A binder to the ImmA/IrrE family metallo-endopeptidase from Eubacterium faces a mixed chemical problem. The site combines nonpolar side chains on short strands, which are best shielded from water, with charged and backbone groups that need polar partners once they are covered.

Target sequence: MYYFISKKVAEIHDEFNINTFPVPIADIEQILIDLDYDIMILPDITKACVIGDTIMMPYAETPEYRRLLAHEVGHIFLHDFNSFRQNPFNTRKCECQAEAFAAYFLIEESLFLEDLKCLYDEELAEKYGVPIEFILFRKTLIDHLAA

Starting binder, a 70-residue minibinder: QRLRYMSPEKAAELQERYNELDEALQAGDMERARELISMQRGLTEEDIERVYRSLRKFIRENPEVFRRVQ

All structures and binding outcomes described here were computed, and none was measured. Each variant was built on the baseline, meaning the best design up to that point.

Variant Arg2Ile/Glu13Lys/Gln40His/Asp47Glu had higher predicted affinity than the starting design and became the baseline. Binder Glu13 had lain near the like charge of target Asp53, whereas Lys13 formed a salt bridge with it. Turning repulsion into attraction plausibly helped, although no mutation was tested alone. Glu47 preserved the salt bridge to target Lys47, and Ile2 and His40 only grazed the target.

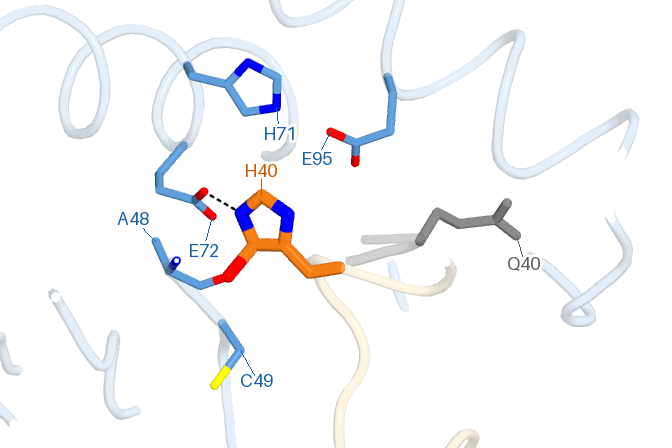
Gln40His near target His71, Glu72 and Glu95, with the old binder overlaid on the new pose; in the close-ups, old side chains are gray, new ones orange and target residues blue. Each close-up shows one of several predicted models, with close polar atoms joined by dashes; a bond that most other predictions lack is treated as absent in the text.

Gln1Ile/Lys10Asn/Arg17Asn was predicted to make the binder bind worse and was discarded. Binder Lys10 had lain across target Asp36, Tyr37, Asp38 and Asp53, forming a salt bridge with Asp36. The shorter, neutral Asn10 reached only Asp38, and its hydrogen bond there was probably poor compensation in so acidic a patch. Asn17 still touched target Ile51, while Ile1 made no lasting contact.

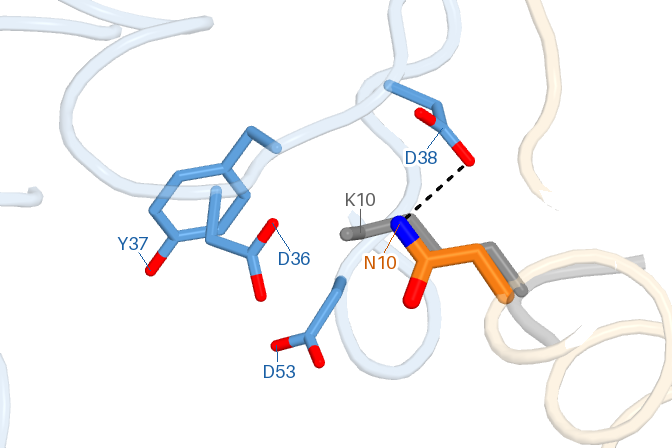
Lys10Asn beside target Asp36, Tyr37, Asp38 and Asp53.

For Met39Ser/Arg50Thr/Val51Ile, the modelled interface was likely better than the baseline's, and all three were retained. Binder Ile51 met target Ile45 and Cys49 as valine had, perhaps filling the space more fully. Thr50 lay against target Asp44 and Ile45, whereas arginine had touched Thr46. Ser39 gave up methionine's packing on target Phe81, so the contacts did not clearly explain the gain.

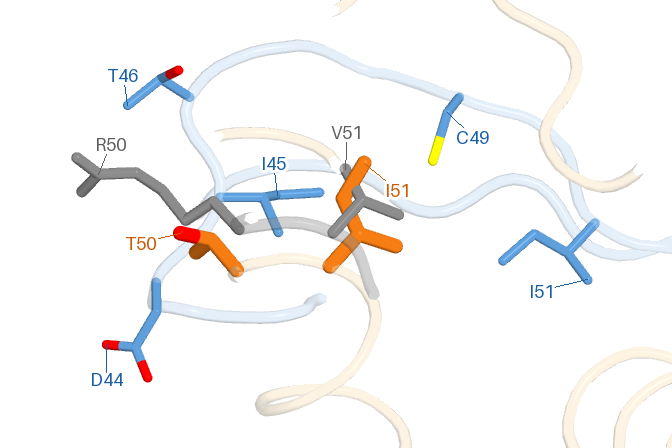
Val51Ile and Arg50Thr with target Asp44, Ile45, Thr46, Cys49 and Ile51.

Variant Tyr5Glu/Ile37Leu was similar to the baseline in predicted affinity and was not adopted. Binder position 5 lost its contact with target Ile33, and position 37 kept target Ile51 but lost Cys49. New polar bonds from binder Lys10 to target Asp36 and Asp53 may have offset these losses.

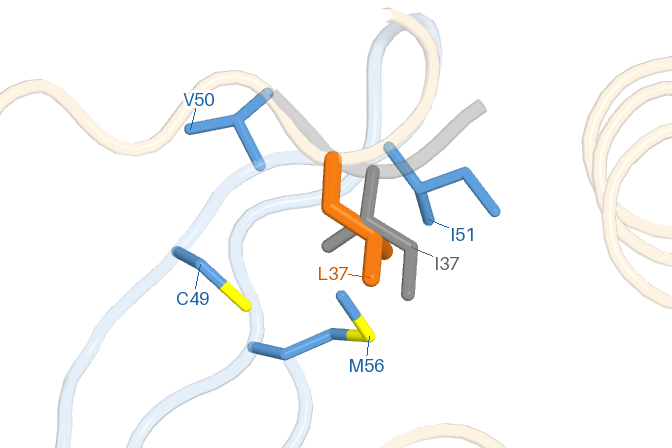
Ile37Leu among target Cys49, Val50, Ile51 and Met56.

With Leu3Met/Glu47Lys/Phe58Tyr, the binder was expected to bind far worse, and the baseline stood. Reversing the charge at binder position 47 removed the salt bridge to target Lys47, a likely source of harm. Binder Phe58 had packed against target Met40 and Leu42, but the more polar tyrosine kept only Met40. Met3 made no stable contact.

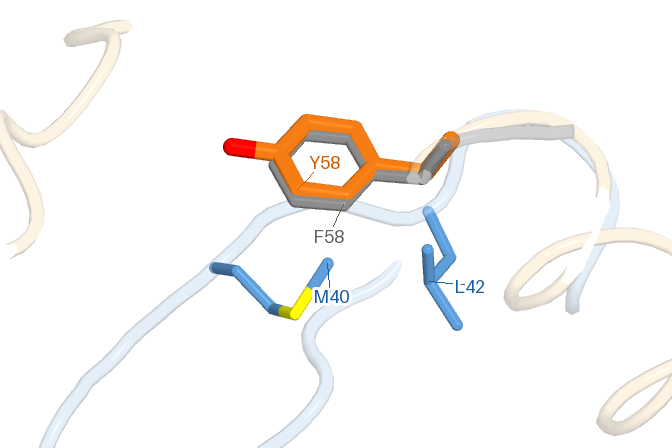
Phe58Tyr beside target Met40 and Leu42.

The computed interface of Gln1Ser/Arg4Ile/Ser7Thr was likely an improvement, and this became the baseline. Binder Arg4 had formed a salt bridge with target Glu29. Ile4 instead packed against target Glu29, Ile39 and Ile41 and made a backbone hydrogen bond with Ile39. Isoleucine favors extended backbones, which may have suited pairing with this strand. Thr7 added a hydrogen bond to target Asp38, while Ser1 remained peripheral.

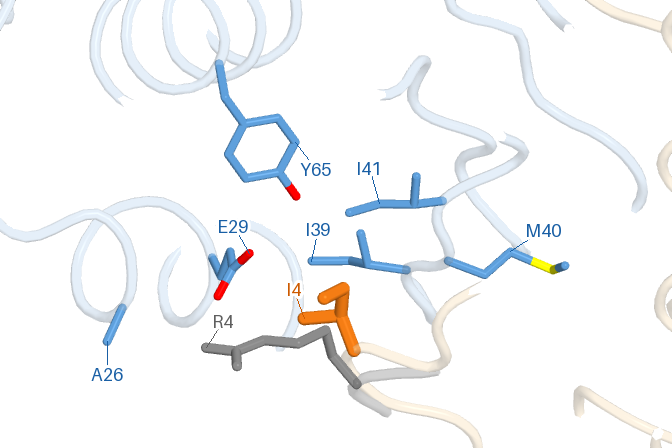
Arg4Ile with target Glu29, Ile39, Met40 and Ile41.

Variant Lys10Val/Glu35Lys/Phe58Glu had much lower predicted affinity and was discarded. Like asparagine before it, binder Val10 touched only target Asp38 and lost the salt bridge to Asp36. Glu58 still lay against target Met40 and Leu42, but a carboxylate is costly to bury against nonpolar groups. Either could account for the decline, whereas position 35 had little contact to lose.

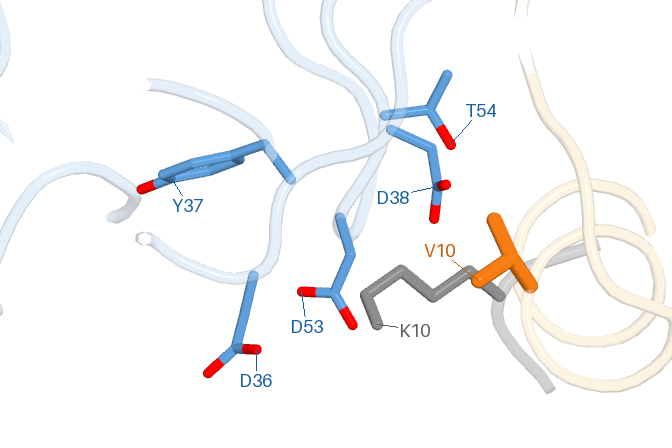
Lys10Val near target Asp36, Tyr37, Asp38 and Asp53.

Leu14Ile/Glu31Ala/Glu47Lys/Leu55Trp was predicted to weaken binding greatly and was set aside. The complex could not be modelled reliably, so only the old contacts offered clues. Binder Leu14 had packed against target Ile51, Thr54 and Met56, and Leu55 against Met56, where altered branching or greater bulk may have fitted badly. The mutations also repeated the charge reversal opposite target Lys47. Binder Glu31 had held no lasting contact.

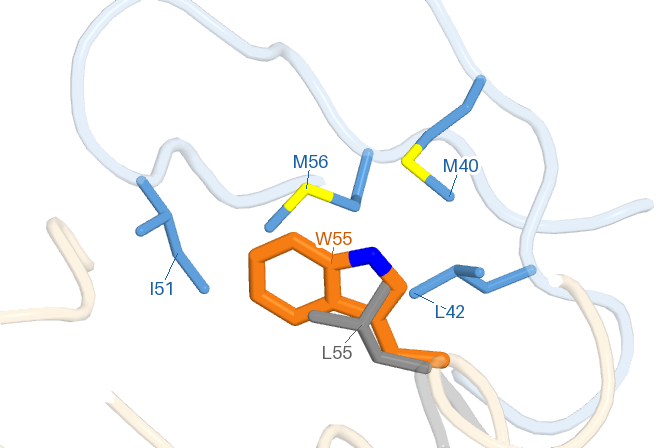
Leu55Trp with target Met40, Leu42, Ile51 and Met56.

For Arg17Gln/Leu36Met/Leu55Lys, the predicted interface was likely far poorer, and the baseline was kept. Again no trustworthy arrangement emerged. Binder Arg17 had rested on target Ile51, and Leu36 had only brushed the surface. A reasonable suspect was Lys55, which put a charge where leucine had covered target Met56.

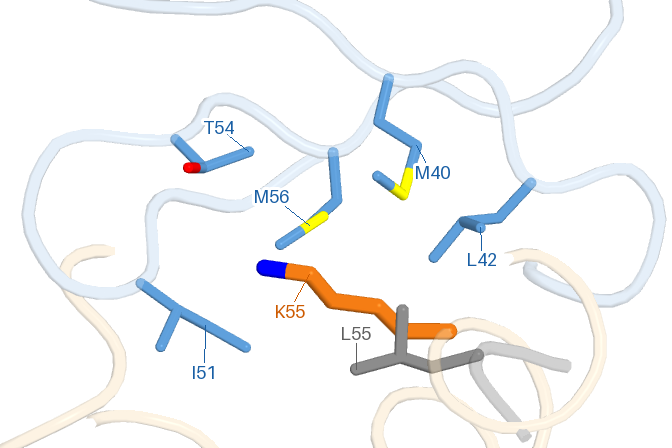
Leu55Lys with target Met40, Leu42, Ile51 and Met56.

Variant Tyr5Gly/Ser38Arg had higher predicted affinity and became the baseline. Binder Arg38 kept serine's backbone pairing with target Val50, extended to Phe81 and Phe84, and hydrogen-bonded to the backbone of Gly52. Arginine is suited to such a place because it combines a long aliphatic stem with a polar tip. Gly5 gave up packing on target Ile33 and Asp38 and a backbone bond with Ile39, but binder Leu3, Leu14 and Leu55 all gained contact with target Met40.

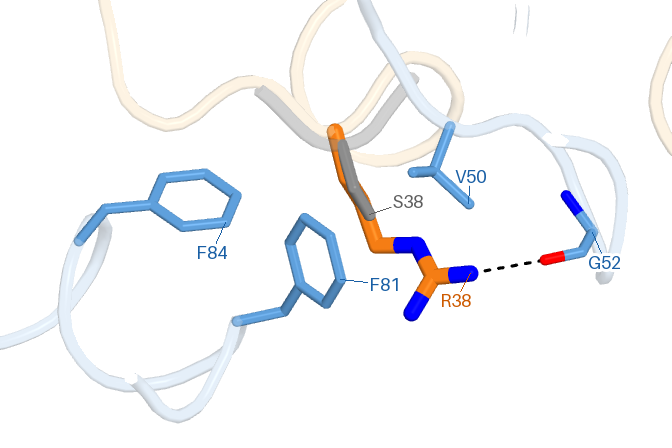
Ser38Arg among target Val50, Gly52, Phe81 and Phe84.

Arg38Gln/His40Gln/Phe58Val made no appreciable difference to predicted binding and was not retained. Binder Gln38 kept the pairing with target Val50 but lost Gly52 and both phenylalanines, and Gln40 kept target His75 but lost Phe81. Arginine's extra contacts were therefore apparently dispensable in this combination. Val58 still met target Met40 and Leu42, suggesting that position 58 did not require a ring.

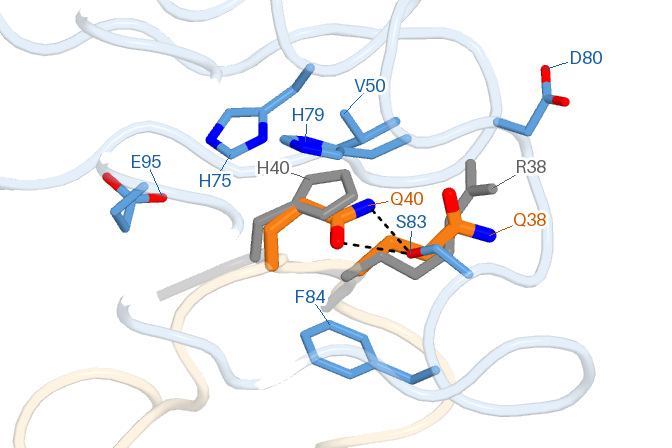
His40Gln and Arg38Gln near target Val50, His75, His79 and Phe84.

The modelled interface of Ile2Leu/Lys13Arg was likely as good as the baseline's, which remained in place. Binder Leu2 preserved both packing and backbone pairing with target Ile41. Arg13 lost some packing on target Gly52 and Asp53 but kept the Asp53 salt bridge, consistent with charge mattering more there than shape.

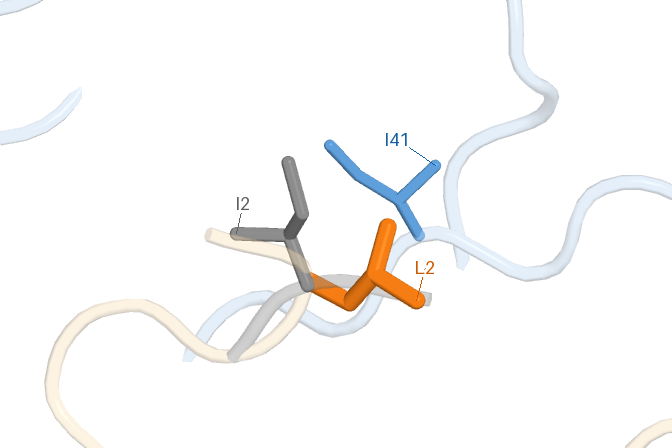
Ile2Leu beside target Ile41.

Variant Leu3His/Leu14Phe/Phe66Leu showed far lower predicted affinity and was discarded. Binder Leu14 had fitted among target Met40, Ile51, Thr54 and Met56, but Phe14 lost Ile51 and Met56, and binder Leu55 also lost Met40. The rigid ring may have disturbed this cluster. His3 still touched target Met40, and position 66 had been marginal.

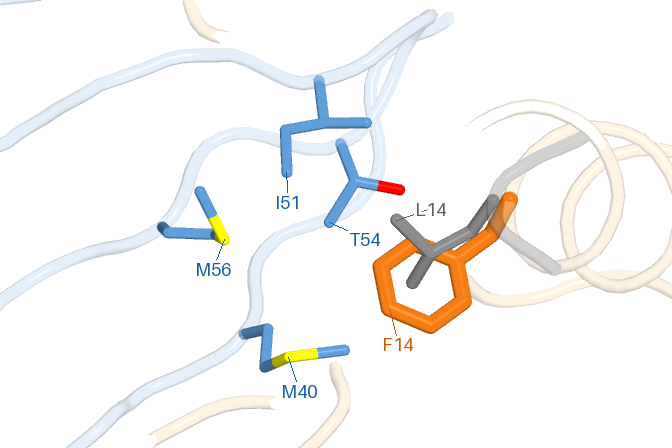
Leu14Phe among target Met40, Ile51, Thr54 and Met56.

Gly5Tyr/His40Gln/Glu47Asp was expected to make the binder bind worse and was not kept. Each mutation restored a starting residue. Binder Tyr5 regained target Ile33 and Ile39, and Asp47 held its salt bridge to target Lys47, but Gln40 lost target Phe81. Elsewhere, binder Arg41 lost a salt bridge to target Glu95, and Leu55 again lost Met40. Since Gln40 had been tolerated earlier, it could not simply be blamed.

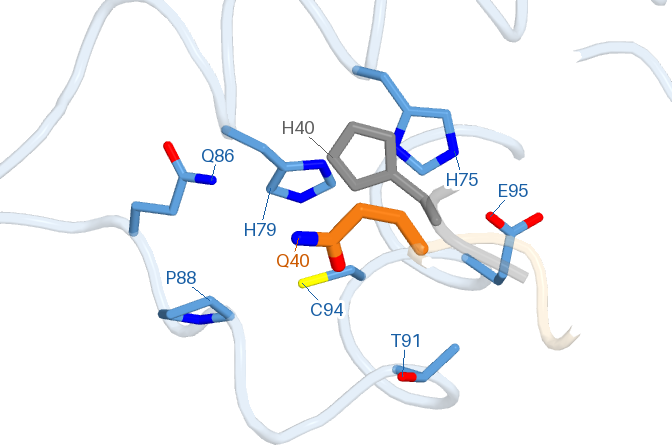
His40Gln near target His75, His79, Thr91 and Glu95.

For Ile4Ala/Leu14Phe/Glu35Tyr/Leu55His, the computed interface was likely much worse, and the baseline stood. No dependable model of the complex resulted. The mutations shortened binder Ile4, which had packed on target Glu29 and Ile39, and replaced both leucines covering target Met40 and Met56. Disrupted nonpolar packing was a plausible cause, as binder Glu35 had made no stable contact.

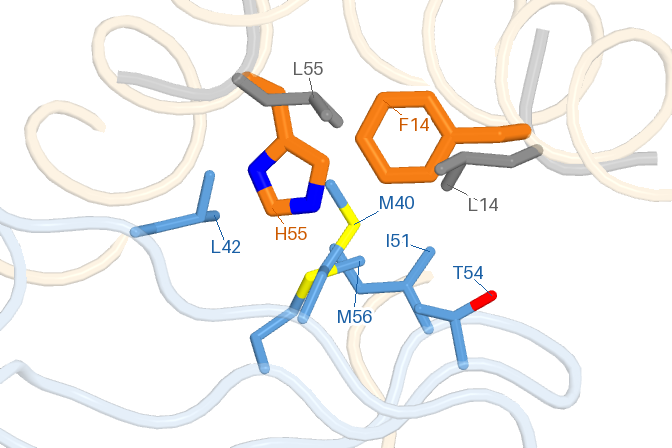
Leu14Phe and Leu55His with target Met40, Leu42, Ile51, Thr54 and Met56.

Variant Leu36Ile/Ile37Val/Gly42Tyr had higher predicted affinity and became the baseline. Binder Tyr42 kept glycine's backbone hydrogen bond to target Lys47 and added packing on Phe84, a natural partner for an aromatic ring. Val37 still met target Cys49 and Ile51, and Ile36 remained marginal. New backbone bonds also joined binder Arg34 to target Arg85 and binder Ser39 to target Asn82, so the gain may have come from the whole loop settling.

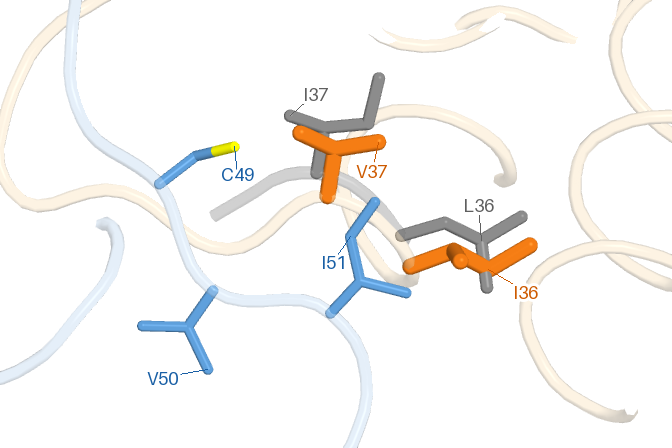
Ile37Val and Leu36Ile beside target Cys49, Val50 and Ile51.

Leu3Lys/Lys13Tyr/Leu14Ser/His40Val was predicted to bind far worse and was discarded. Binder Ser14 traded leucine's nonpolar packing for a hydrogen bond to target Thr54, Tyr13 lost the salt bridge to target Asp53, and Lys3 only skimmed target Met40. Val40 lost target His79 but gained Phe84, Cys94 and a backbone bond to Thr91, apparently too little to compensate.

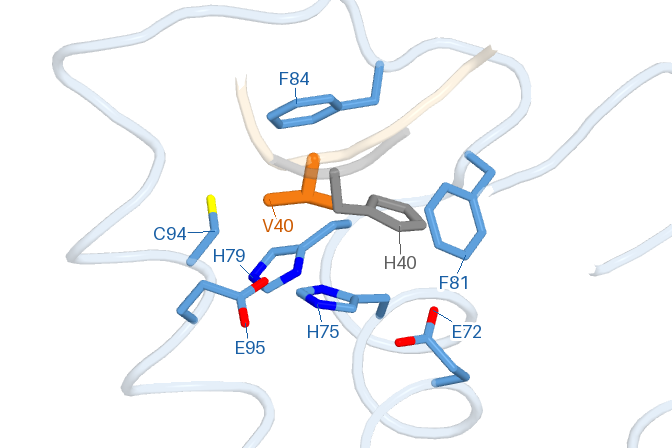
His40Val among target His75, His79, Phe81, Phe84 and Cys94.

The best design overall was thus the Leu36Ile/Ile37Val/Gly42Tyr variant, which also carried Arg2Ile/Glu13Lys/Gln40His/Asp47Glu, Met39Ser/Arg50Thr/Val51Ile, Gln1Ser/Arg4Ile/Ser7Thr and Tyr5Gly/Ser38Arg. It was predicted to bind far better than the starting design, and its interface was modelled with confidence.

Final binder: SILIGMTPEKAAKLQERYNELDEALQAGDMERAREIVRSHRYLTEEEIETIYRSLRKFIRENPEVFRRVQ

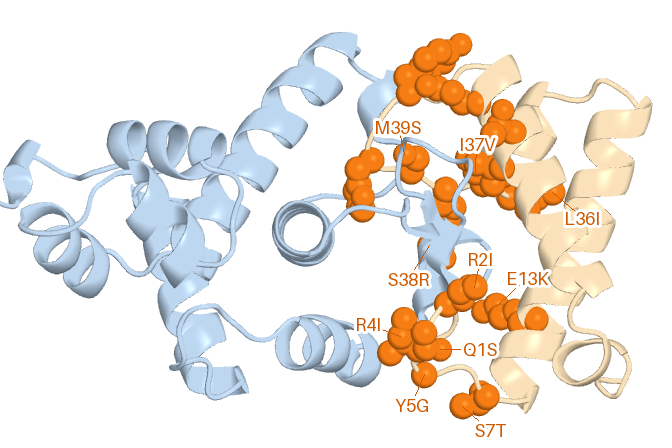
The final complex, with the target pale blue, the binder pale orange and side chains that differ from the start shown as orange spheres.

Because mutations came in groups, the preferences at single positions remained inferences. The predictions favored a nonpolar center over target Met40, Ile51 and Met56, supplied by leucines at binder positions 14 and 55, with phenylalanine or valine at 58 and isoleucine at 51 against target Ile45 and Cys49. Around it they favored complementary charges: lysine at binder position 10 for target Asp36, lysine or arginine at 13 for Asp53, and an acid at 47 for Lys47. Binder Arg41, never varied, paired with target Glu72 and Glu95.

The favored designs also paired backbones, using aliphatic residues at binder positions 2 and 4 along target Ile41 and Ile39, and position 38 along Val50, while binder His40 and Tyr42 covered target Phe81 and Phe84. The predictions argued against replacing either central leucine, placing a polar group at binder position 58, removing the positive charge at 10, or setting a lysine opposite target Lys47.